The starting design is an antibody Fv that sits against a largely helical, acid-rich face of a DUF3347 domain-containing protein from Bacteroidota. All structures here are computer models, and every effect on binding is predicted from their interfaces rather than measured.

Target sequence: MKNCMKSIVVIFVFLVGLQHVNAQETVLKEVLLTTLNSVNELDLSNLKTEDLMEYNTGLTDRIYEILESDKVEKEKVEAMKILSNDTERDLTDLLGKKMHKKYVKLMEDQLKPLIKKDKTLKHLF

Starting design: VH: QVQLQQPGAELVQPGTSVRLSCKASGYFFTNMEIHWVKQRPGQGLEWIGEIELKTGETNYNEKFKTKATLTVDKSSSTAYMQLSSLTSEDSAVYYCTRLRKQSRVYSYWGQGTLVTVSA VL: DIQMTQSPASLSASVGETVTITCRASGNIGNWLAWYQQKQGKSPQLLVYNANSLADGVPSRFSGSESGTQYSLKINSLQPEDFGSYYCQHSSSTPFTFGSGTKLELK

In silico complex, binder last:
């Protein structure tokens, strides 16, 4: 019994290690998505919140397509600025002008830790 | 703004096929789930099926599985429904609509395409 | 497949009256029930989701309720713009079937 428990723990730690390496990209991506969806301070309806969260899922995918591309840093920054323009238009339409301004202000604060890890993200908002 | 653009009308002959378009704009198209709904004049609404635009994955009402084929062209942000072997029973308004995945409701509808099957 | 039995098929009422439309599900759908309004020549519009939650911009004179497999849409103090057709729809599992509809007409 003790040898079986030790073997299970070793296998579990190895699998978590492999999952951790492959999941570092996924964890960062989920952290970004969770941050973009952290809107409890805003007075959004349930349906508006759902629409924003569905939008942010797609936005996060597009951000990581840029960040994980073979582009050089300058090209990634340019792609992010183009995406930022699309995002401004889309979120203004989705949220309305006043609420979008509040959302951007909230995100400028909440994204600071992530921008320290990848400065290309500062060009999103 | 999310918009689903459908042509207003299609006049078609019995025994032929028609392909109805639903062009999405306003959001990332590939993350949408488009559902199709039939409405014959003076009758209720019938669910035809759904397509996940990112994957092309479909799910059909069994009633329509041999009648309707759902496809997507990701490059043009357009969902399509082909109706085959048309009869007068297929004369109807056909709507495309976007599903909100969490609440499972439709809040964005195309204007509908009136298909008229006539001799 | 789950069927939605909607009643009445038609209803005549005056401005200011209160009306109730019902749907019964043939199986357990929980709160996966929506109500749509459709005016003549227009696409359906969402009124109620999750059985009793109002969609954005829907006046508070509309309310949804559930009891077992029966679901109701109540419209208090009818206004002229409330006349049209109403449909319930479940979304618990595919196919997402609709009720047969209720045509609400001015008396």
């Amino acid at each position: 019994m003790k040898n079986c428990m030790k073997s299970i723990v070793v296998i579990f730690v190895f699998l978590v290690g492999l999952q951790h390496v492959n999941a570092q990209e996924t964890v960062l991506k989920e952290v970004l998505l969770t941050t973009l969806n952290s809107v409890n301070e805003l007075d959004l309806s349930n349906l508006k919140t759902e629409d924003l969260m569905e939008y942010n899922t797609g936005l996060t995918d597009r951000i990581y397509e840029i960040l994980e591309s073979d582009k050089v840093e300058k090209e990634k920054v340019e792609a992010m600025k183009i995406l930022s323009n699309d995002t401004e238009r889309d979120l203004t339409d989705l949220l309305g002008k006043k609420m979008h301004k509040k959302y951007v202000k909230l995100m400028e604060d909440q994204l600071k830790p992530l921008i320290k890890k990848d400065k290309t993200l500062k060009h999103l908002f | 703004q999310v918009q689903l653009q459908q042509p207003g009308a299609e006049l078609v002959q019995p025994g032929t096929s028609v392909r109805l378009s639903c062009k999405a704009s306003g959001y990332f198209f590939t993350n949408m789930e488009i559902h199709w709904v039939k409405q014959r004049p003076g009758q209720g609404l019938e669910w035809i099926g759904e397509i996940e635009l990112k994957t092309g994955e479909t799910n059909y009402n069994e009633k329509f599985k041999t009648k309707a084929t759902l496809t997507v062209d990701k490059s043009s942000s357009t969902a399509y429904m082909q109706l085959s072997s048309l009869t007068s029973e297929d004369s109807a308004v056909y709507y495309c609509t976007r599903l909100r995945k969490q609440s499972r409701v439709y809040s964005y509808w195309g204007q509908g395409t009136l298909v008229t099957v006539s001799a | 497949d789950i069927q939605m039995t909607q009643s009445p098929a038609s209803l005549s009422a005056s401005v200011g009256e209160t009306v109730t439309i019902t749907c019964r599900a043939s199986g357990n759908i929980g709160n996966w029930l929506a109500w749509y309004q459709q005016k003549q020549g227009k696409s359906p519009q969402l009124l109620v989701y999750n059985a009793n939650s109002l969609a954005d911009g829907v006046p508070s004179r509309f309310s949804g309720s559930e009891s077992g497999t029966q679901y109701s849409l109540k419209i208090n103090s009818l206004q002229p713009e409330d006349f049209g057709s109403y449909y319930c729809q479940h979304s618990s599992s595919t196919p997402f079937t609709f009720g047969s509809g209720t045509k609400l007409e001015l008396k």

Numbering runs sequentially along each chain, without a standard antibody scheme. Heavy-chain CDR-H3 meets the target's E50, D51 and E54, while CDR-H1 lies against its Y55 and L94. Heavy-chain K54 pairs with target D61, and the light chain reaches target S45 and L47. Each trial alters the incumbent, the best design so far, and is compared with it.

## Trial 1: heavy-chain 28 and 101

What follows from heavy-chain F to E at position 28 and K to R at position 101? F28, in CDR-H1, rests against target Y55, and the backbone of K101, in CDR-H3, hydrogen-bonds to target E50.

The design ranks lower. R101 keeps that bond and adds a salt bridge to target E54, but E28 only grazes target Y55, R62 and D90. A carboxylate may be a poor replacement for a nonpolar ring, though either substitution could be responsible.

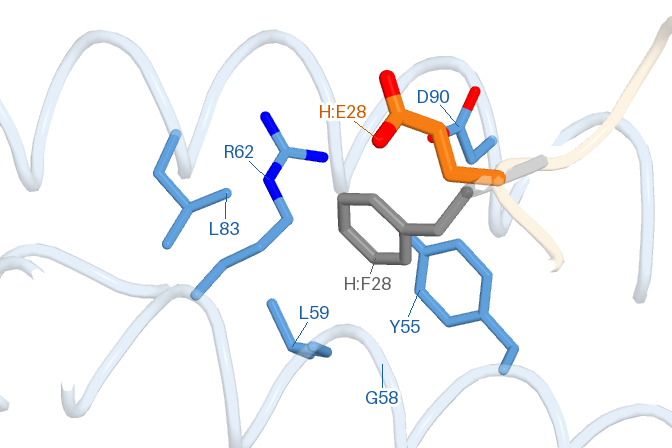
Heavy-chain F to E at position 28 near target Y55, R62 and D90, with the old side chain gray, the new one orange and target residues blue. Throughout, dashed lines are the polar contacts of just the one model drawn; the text goes by what most predictions agree on, which may be fewer bonds.

## Trial 2: light-chain 49 and 56

How does the design respond to light-chain Y to G at position 49 and D to G at position 56? Framework Y49 leans on target L47, and D56, in CDR-L2, hydrogen-bonds to target S45.

It ranks far lower, and the model cannot place it on the target with confidence. Glycine removes both side chains and loosens the backbone, so the loss could reflect missing contacts, a less stable local structure, or both.

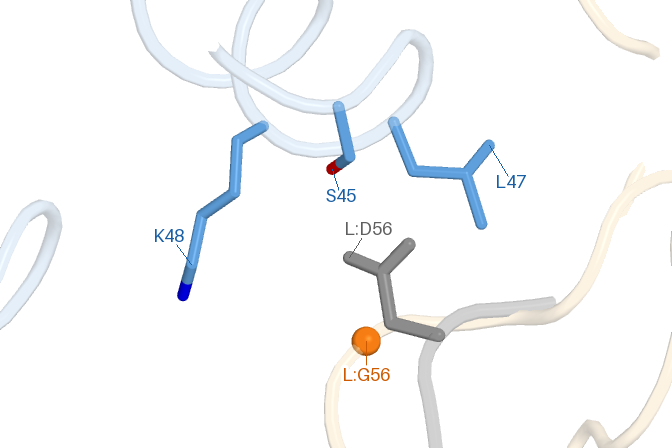
Light-chain D to G at position 56, with target S45, L47 and K48.

## Trial 3: heavy-chain 27 and light-chain 49

What about heavy-chain Y to R at position 27 with light-chain Y to F at position 49? Y27 lies against target Y55 and L94, and Y49 against target L47.

The modelled interface deteriorates. F49 still meets L47, but R27 lands near target R89, and heavy-chain Q1 loses its backbone hydrogen bond to target D93. Lost aromatic packing and like-charge repulsion are plausible causes, although the missing hydroxyl at 49 may also matter.

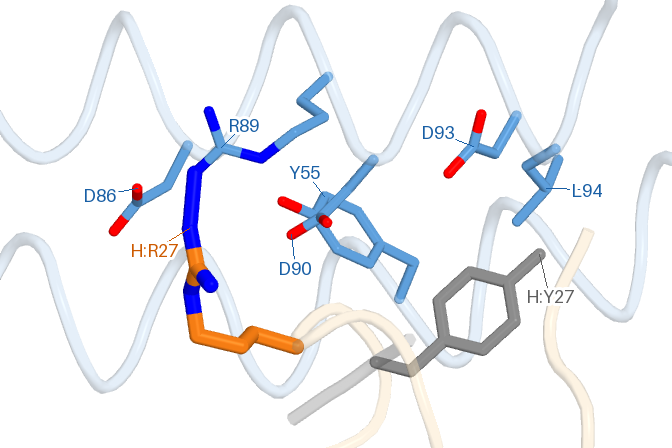
Heavy-chain Y to R at position 27, with target Y55, R89 and L94.

## Trial 4: heavy-chain 99 and light-chain 56

Where do heavy-chain L to Y at position 99 and light-chain D to T at position 56 leave the design? L99, in CDR-H3, only brushes target E54, while D56 bonds to target S45.

The pair is predicted to be damaging. Y99 finds no consistent partner, and T56 makes only glancing contact with target S45 and L47. Heavy-chain F29 gains contact with target E54, but a hydrogen bond has gone and the added bulk apparently buys little.

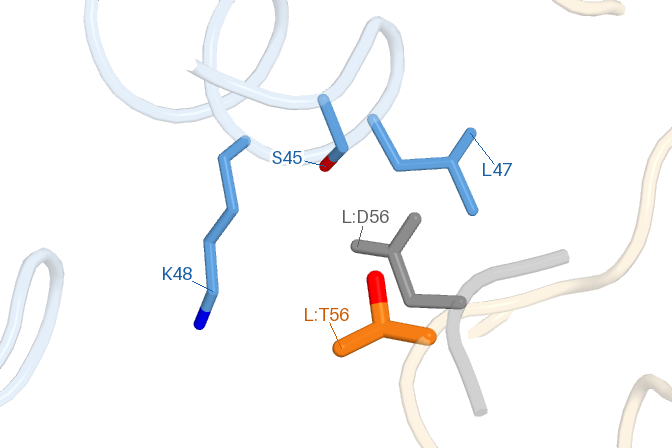
Light-chain D to T at position 56, beside target S45 and L47.

## Trial 5: heavy-chain 28

What does heavy-chain F to M at position 28 do on its own? The phenylalanine ring sits against target Y55.

This design ranks higher and becomes the incumbent. M28 itself scarcely reaches Y55, but neighbouring heavy-chain F29 now settles against target D51 and E54. The benefit may be indirect: a flexible, still nonpolar side chain could let the loop seat better.

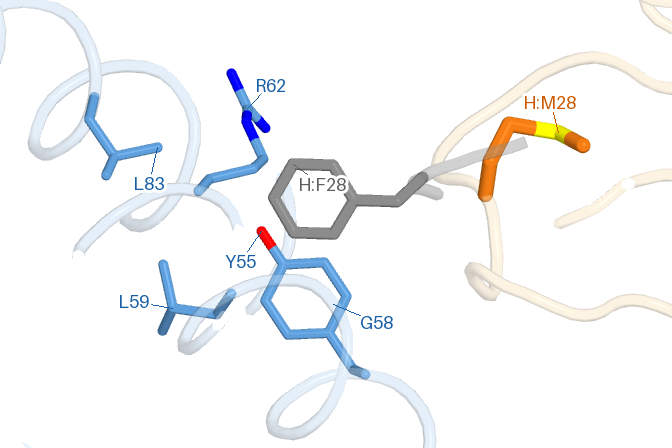
Heavy-chain F to M at position 28, with target Y55, L59, R62 and L83.

## Trial 6: heavy-chain 100

What happens with heavy-chain R to L at position 100? This CDR-H3 arginine lies along target L47 and E50 and forms a salt bridge with target D51.

The substitution is predicted to be tolerated, with about the same rank, so the incumbent stays. L100 touches all the same residues, and heavy-chain Y108 gains a hydrogen bond to D51, while heavy-chain Q1 and Y27 lose contact with target D93. The charge seems dispensable, perhaps because leucine supplies the packing and Y108 supplies a polar partner.

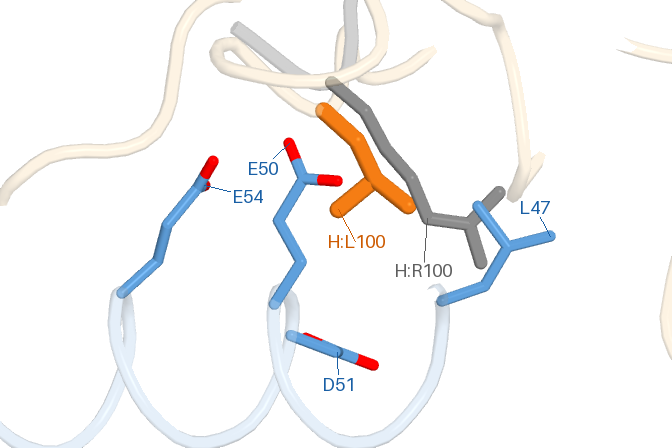
Heavy-chain R to L at position 100, with target L47, E50 and D51.

## Trial 7: heavy-chain 29 and 100

And if heavy-chain F to Y at position 29 accompanies R to L at position 100? F29, in CDR-H1, contacts target D51 and E54, and R100 still pairs with D51.

The modelled interface improves, and both substitutions carry forward. Y29 hydrogen-bonds to target D51 and rests against E54 and Y55. L100 meets target E50 and D51, and heavy-chain Y108 again bonds to D51. Since leucine alone changed little, the gain probably comes from the new hydroxyl, possibly helped by arginine's departure.

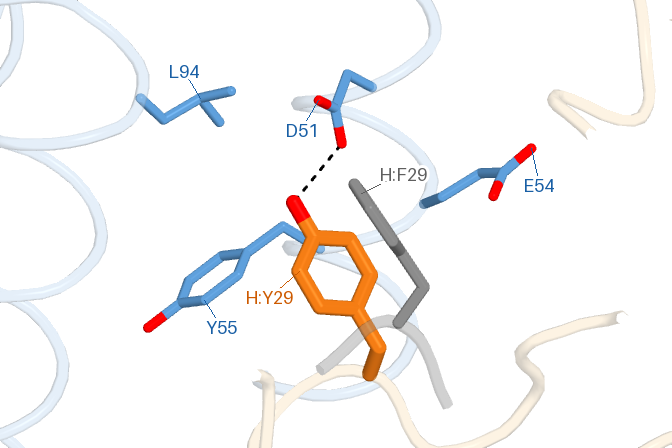
Heavy-chain F to Y at position 29, with target D51, E54 and Y55.

## Trial 8: heavy-chain 26 and 103

What comes of heavy-chain G to Y at position 26 and S to N at position 103? G26, in CDR-H1, has no lasting target contact, whereas S103, in CDR-H3, bonds to target E50 through side chain and backbone.

Together they are predicted to be advantageous, and both enter the incumbent. Y26 lies across target D90, D93 and L94, hydrogen-bonding to D93. N103 keeps the E50 bonds, adds one to target N46 and touches L47. Heavy-chain Y27 now bonds to target D86, and light-chain Y49 to target N46. The larger side chains probably extend the interface at both ends, but their shares cannot be separated.

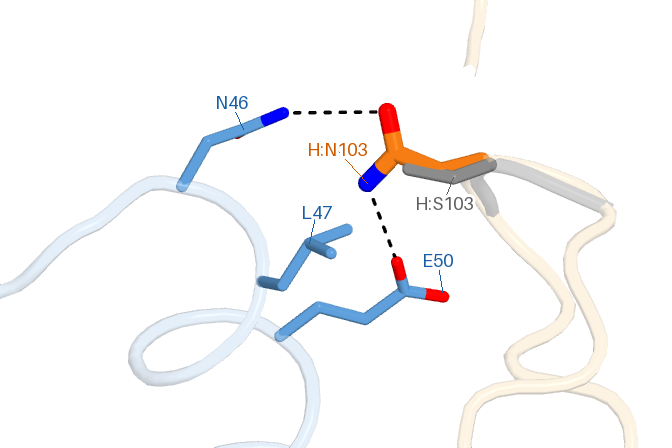
Heavy-chain S to N at position 103, with target N46, L47 and E50.

## Trial 9: heavy-chain 99 and 100

How does CDR-H3 take heavy-chain L to F at position 99 and L to F at position 100? L99 skims target E54, and L100 sits against target L47 and D51.

The variant ranks lower. F99 remains marginal, and F100 adds contact with target E50. However, heavy-chain K101 loses its backbone bond to target E54, and N103 its bond to target N46. The rigid rings may push the loop out of its hydrogen-bonding arrangement.

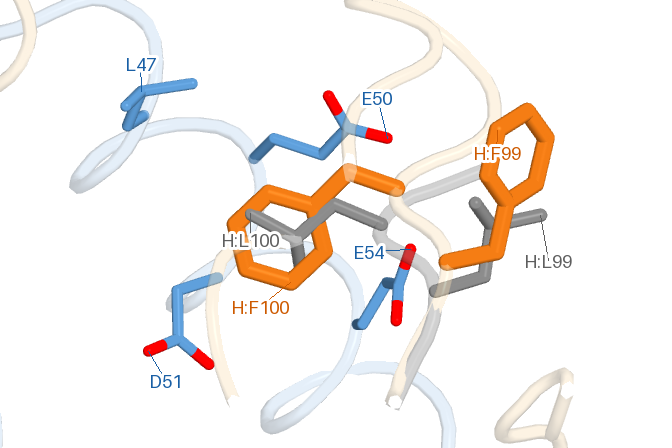
Heavy-chain L to F at positions 99 and 100, with target L47, E50, D51 and E54.

## Trial 10: heavy-chain 30 and 108

What is the effect of heavy-chain T to G at position 30 and Y to F at position 108? T30, in CDR-H1, touches target G58 and bonds to D61. Y108, in CDR-H3, lies against target D51 and bonds to it.

The modelled interface deteriorates. G30 and F108 retain only faint contact with G58 and D51 respectively, and heavy-chain L100 also loses D51. Each substitution removes a hydroxyl that served an aspartate, a likely cost, though neither is tested alone.

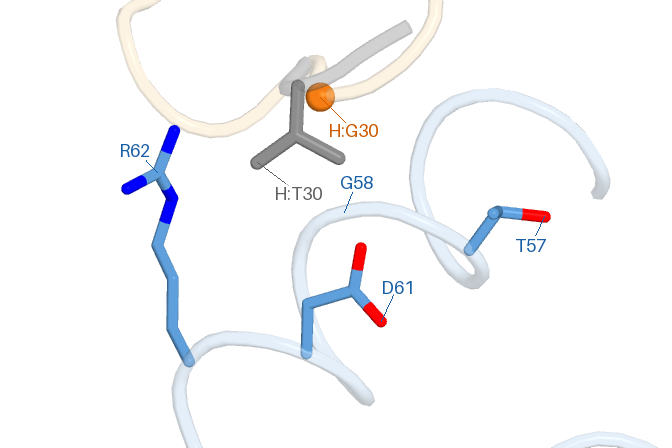
Heavy-chain T to G at position 30, with target G58 and D61.

## Trial 11: heavy-chain 28 and 103

What if heavy-chain M to F at position 28 and N to S at position 103 restore the starting residues? M28 now nestles among target Y55, L59, R62 and L83, while N103 engages target N46, L47 and E50.

The combination is predicted to be damaging. F28 trades target L59 for D86, and S103 holds only E50. Heavy-chain Y27, Y29 and T30 also lose contacts. This fits the earlier preference for methionine, which may conform better to this patch, but serine's shorter reach could contribute too.

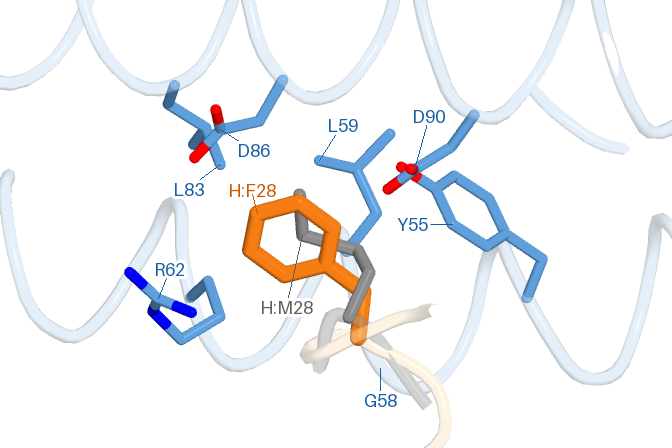
Heavy-chain M to F at position 28, with target Y55, L59, R62, L83 and D86.

## Trial 12: heavy-chain 29

How does heavy-chain Y to K at position 29 fare on this acidic face? Y29 bonds to target D51 and lies against E54 and Y55.

It ranks far lower. The antibody shifts on the target, leaving K29 only loosely near target G58, D61 and E65. Heavy-chain Y26 loses target D93, and Y27 its backbone bond to target R62. The ring probably anchors CDR-H1 in a way that a complementary charge cannot.

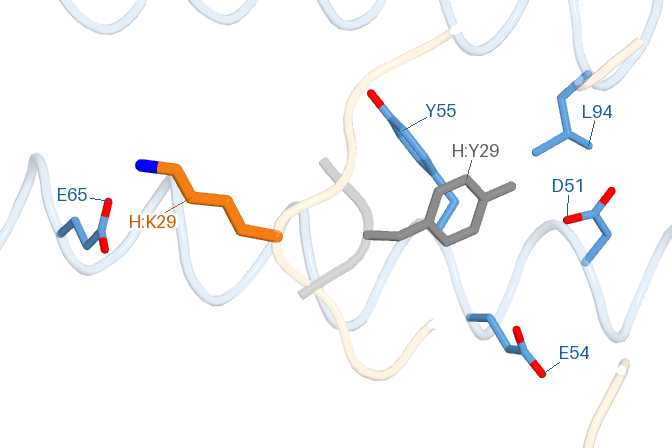
Heavy-chain Y to K at position 29, with target D51, E54, Y55 and E65.

## Trial 13: heavy-chain 30 and 101

What results from heavy-chain T to N at position 30 and K to H at position 101? T30 meets target G58 and D61, and the K101 backbone bonds to target E50 and E54.

The design ranks below the incumbent. N30 still bonds to D61, and H101 keeps the backbone bonds while adding a side-chain bond to E54. Yet the G58 contact disappears, as does the salt bridge from heavy-chain K54 to target D61. Those losses, or the reduced positive charge, may outweigh the new bond.

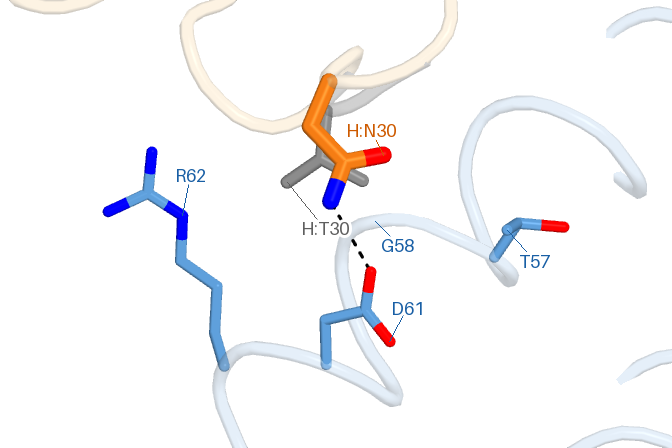
Heavy-chain T to N at position 30, with target G58 and D61.

## Trial 14: heavy-chain 27

What does heavy-chain Y to R at position 27 do alone, in the remodelled loop? Y27 now lies against target R62 and D86, bonding to R62 through its backbone and to D86 through its side chain.

The modelled interface deteriorates. R27 makes only fleeting contact with R62 and no salt bridge with D86, and heavy-chain T30 and K101 lose their bonds to target D61 and E54 respectively. As in trial 3, arginine seems ill suited to replacing a ring near the target's own arginines.

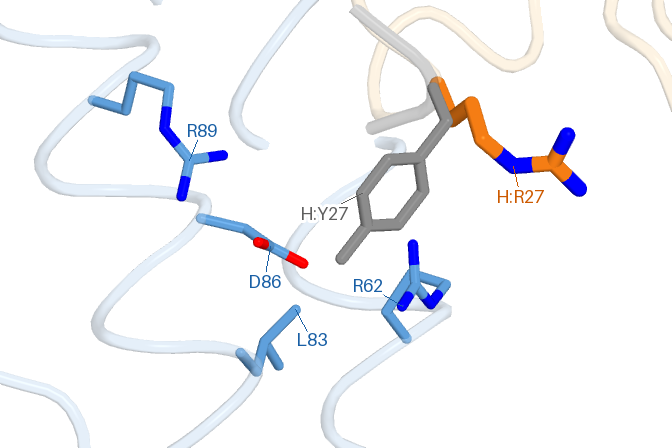
Heavy-chain Y to R at position 27, with target R62, D86 and R89.

## What the predictions favor

The best design overall comes from trial 8. It ranks far higher than the start, with a confidently modelled interface, and carries heavy-chain Y26, M28, Y29, L100 and N103.

Final design: VH: QVQLQQPGAELVQPGTSVRLSCKASYYMYTNMEIHWVKQRPGQGLEWIGEIELKTGETNYNEKFKTKATLTVDKSSSTAYMQLSSLTSEDSAVYYCTRLLKQNRVYSYWGQGTLVTVSA VL: DIQMTQSPASLSASVGETVTITCRASGNIGNWLAWYQQKQGKSPQLLVYNANSLADGVPSRFSGSESGTQYSLKINSLQPEDFGSYYCQHSSSTPFTFGSGTKLELK

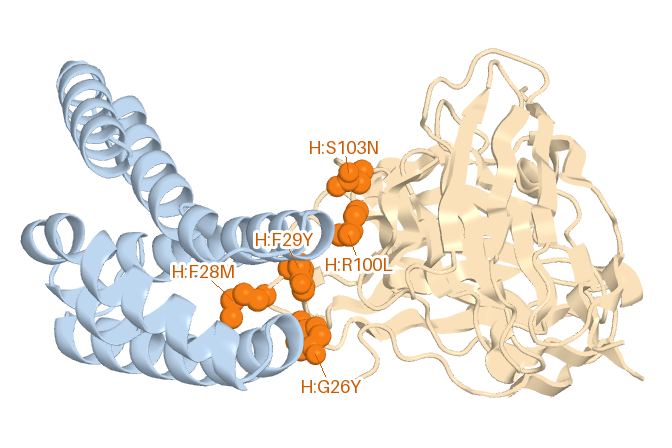
The whole final complex, with the target pale blue, the binder pale orange and side chains that differ from the start as orange spheres.

The predictions favor a heavy-chain CDR-H1 that combines packing with hydrogen bonding: tyrosines at 26, 27 and 29 facing target D93, D86 and D51, flexible methionine at 28 beside target Y55, L59 and L83, and threonine at 30 by target G58 and D61. Evidence from single substitutions is clearest at 27, 28 and 29.

In CDR-H3, the favored design has leucine at 100, backbone bonds from 101 to 103 to target E50, asparagine at 103 reaching target N46, and tyrosine at 108 serving target D51. It keeps the salt bridges of heavy-chain K54 and R98, though neither residue is tested, and light-chain Y49 and D56 at the edge.

The predictions argue against arginine at heavy-chain 27 and lysine at 29. Less certainly, because the substitutions come in pairs, they disfavor glutamate at heavy-chain 28, rings at 99 and 100, removing the hydroxyls at 30 and 108, and trimming the light-chain contacts to glycine. Acidic as this surface is, the models reward close fit and well-placed hydrogen-bond donors over simply adding positive charge.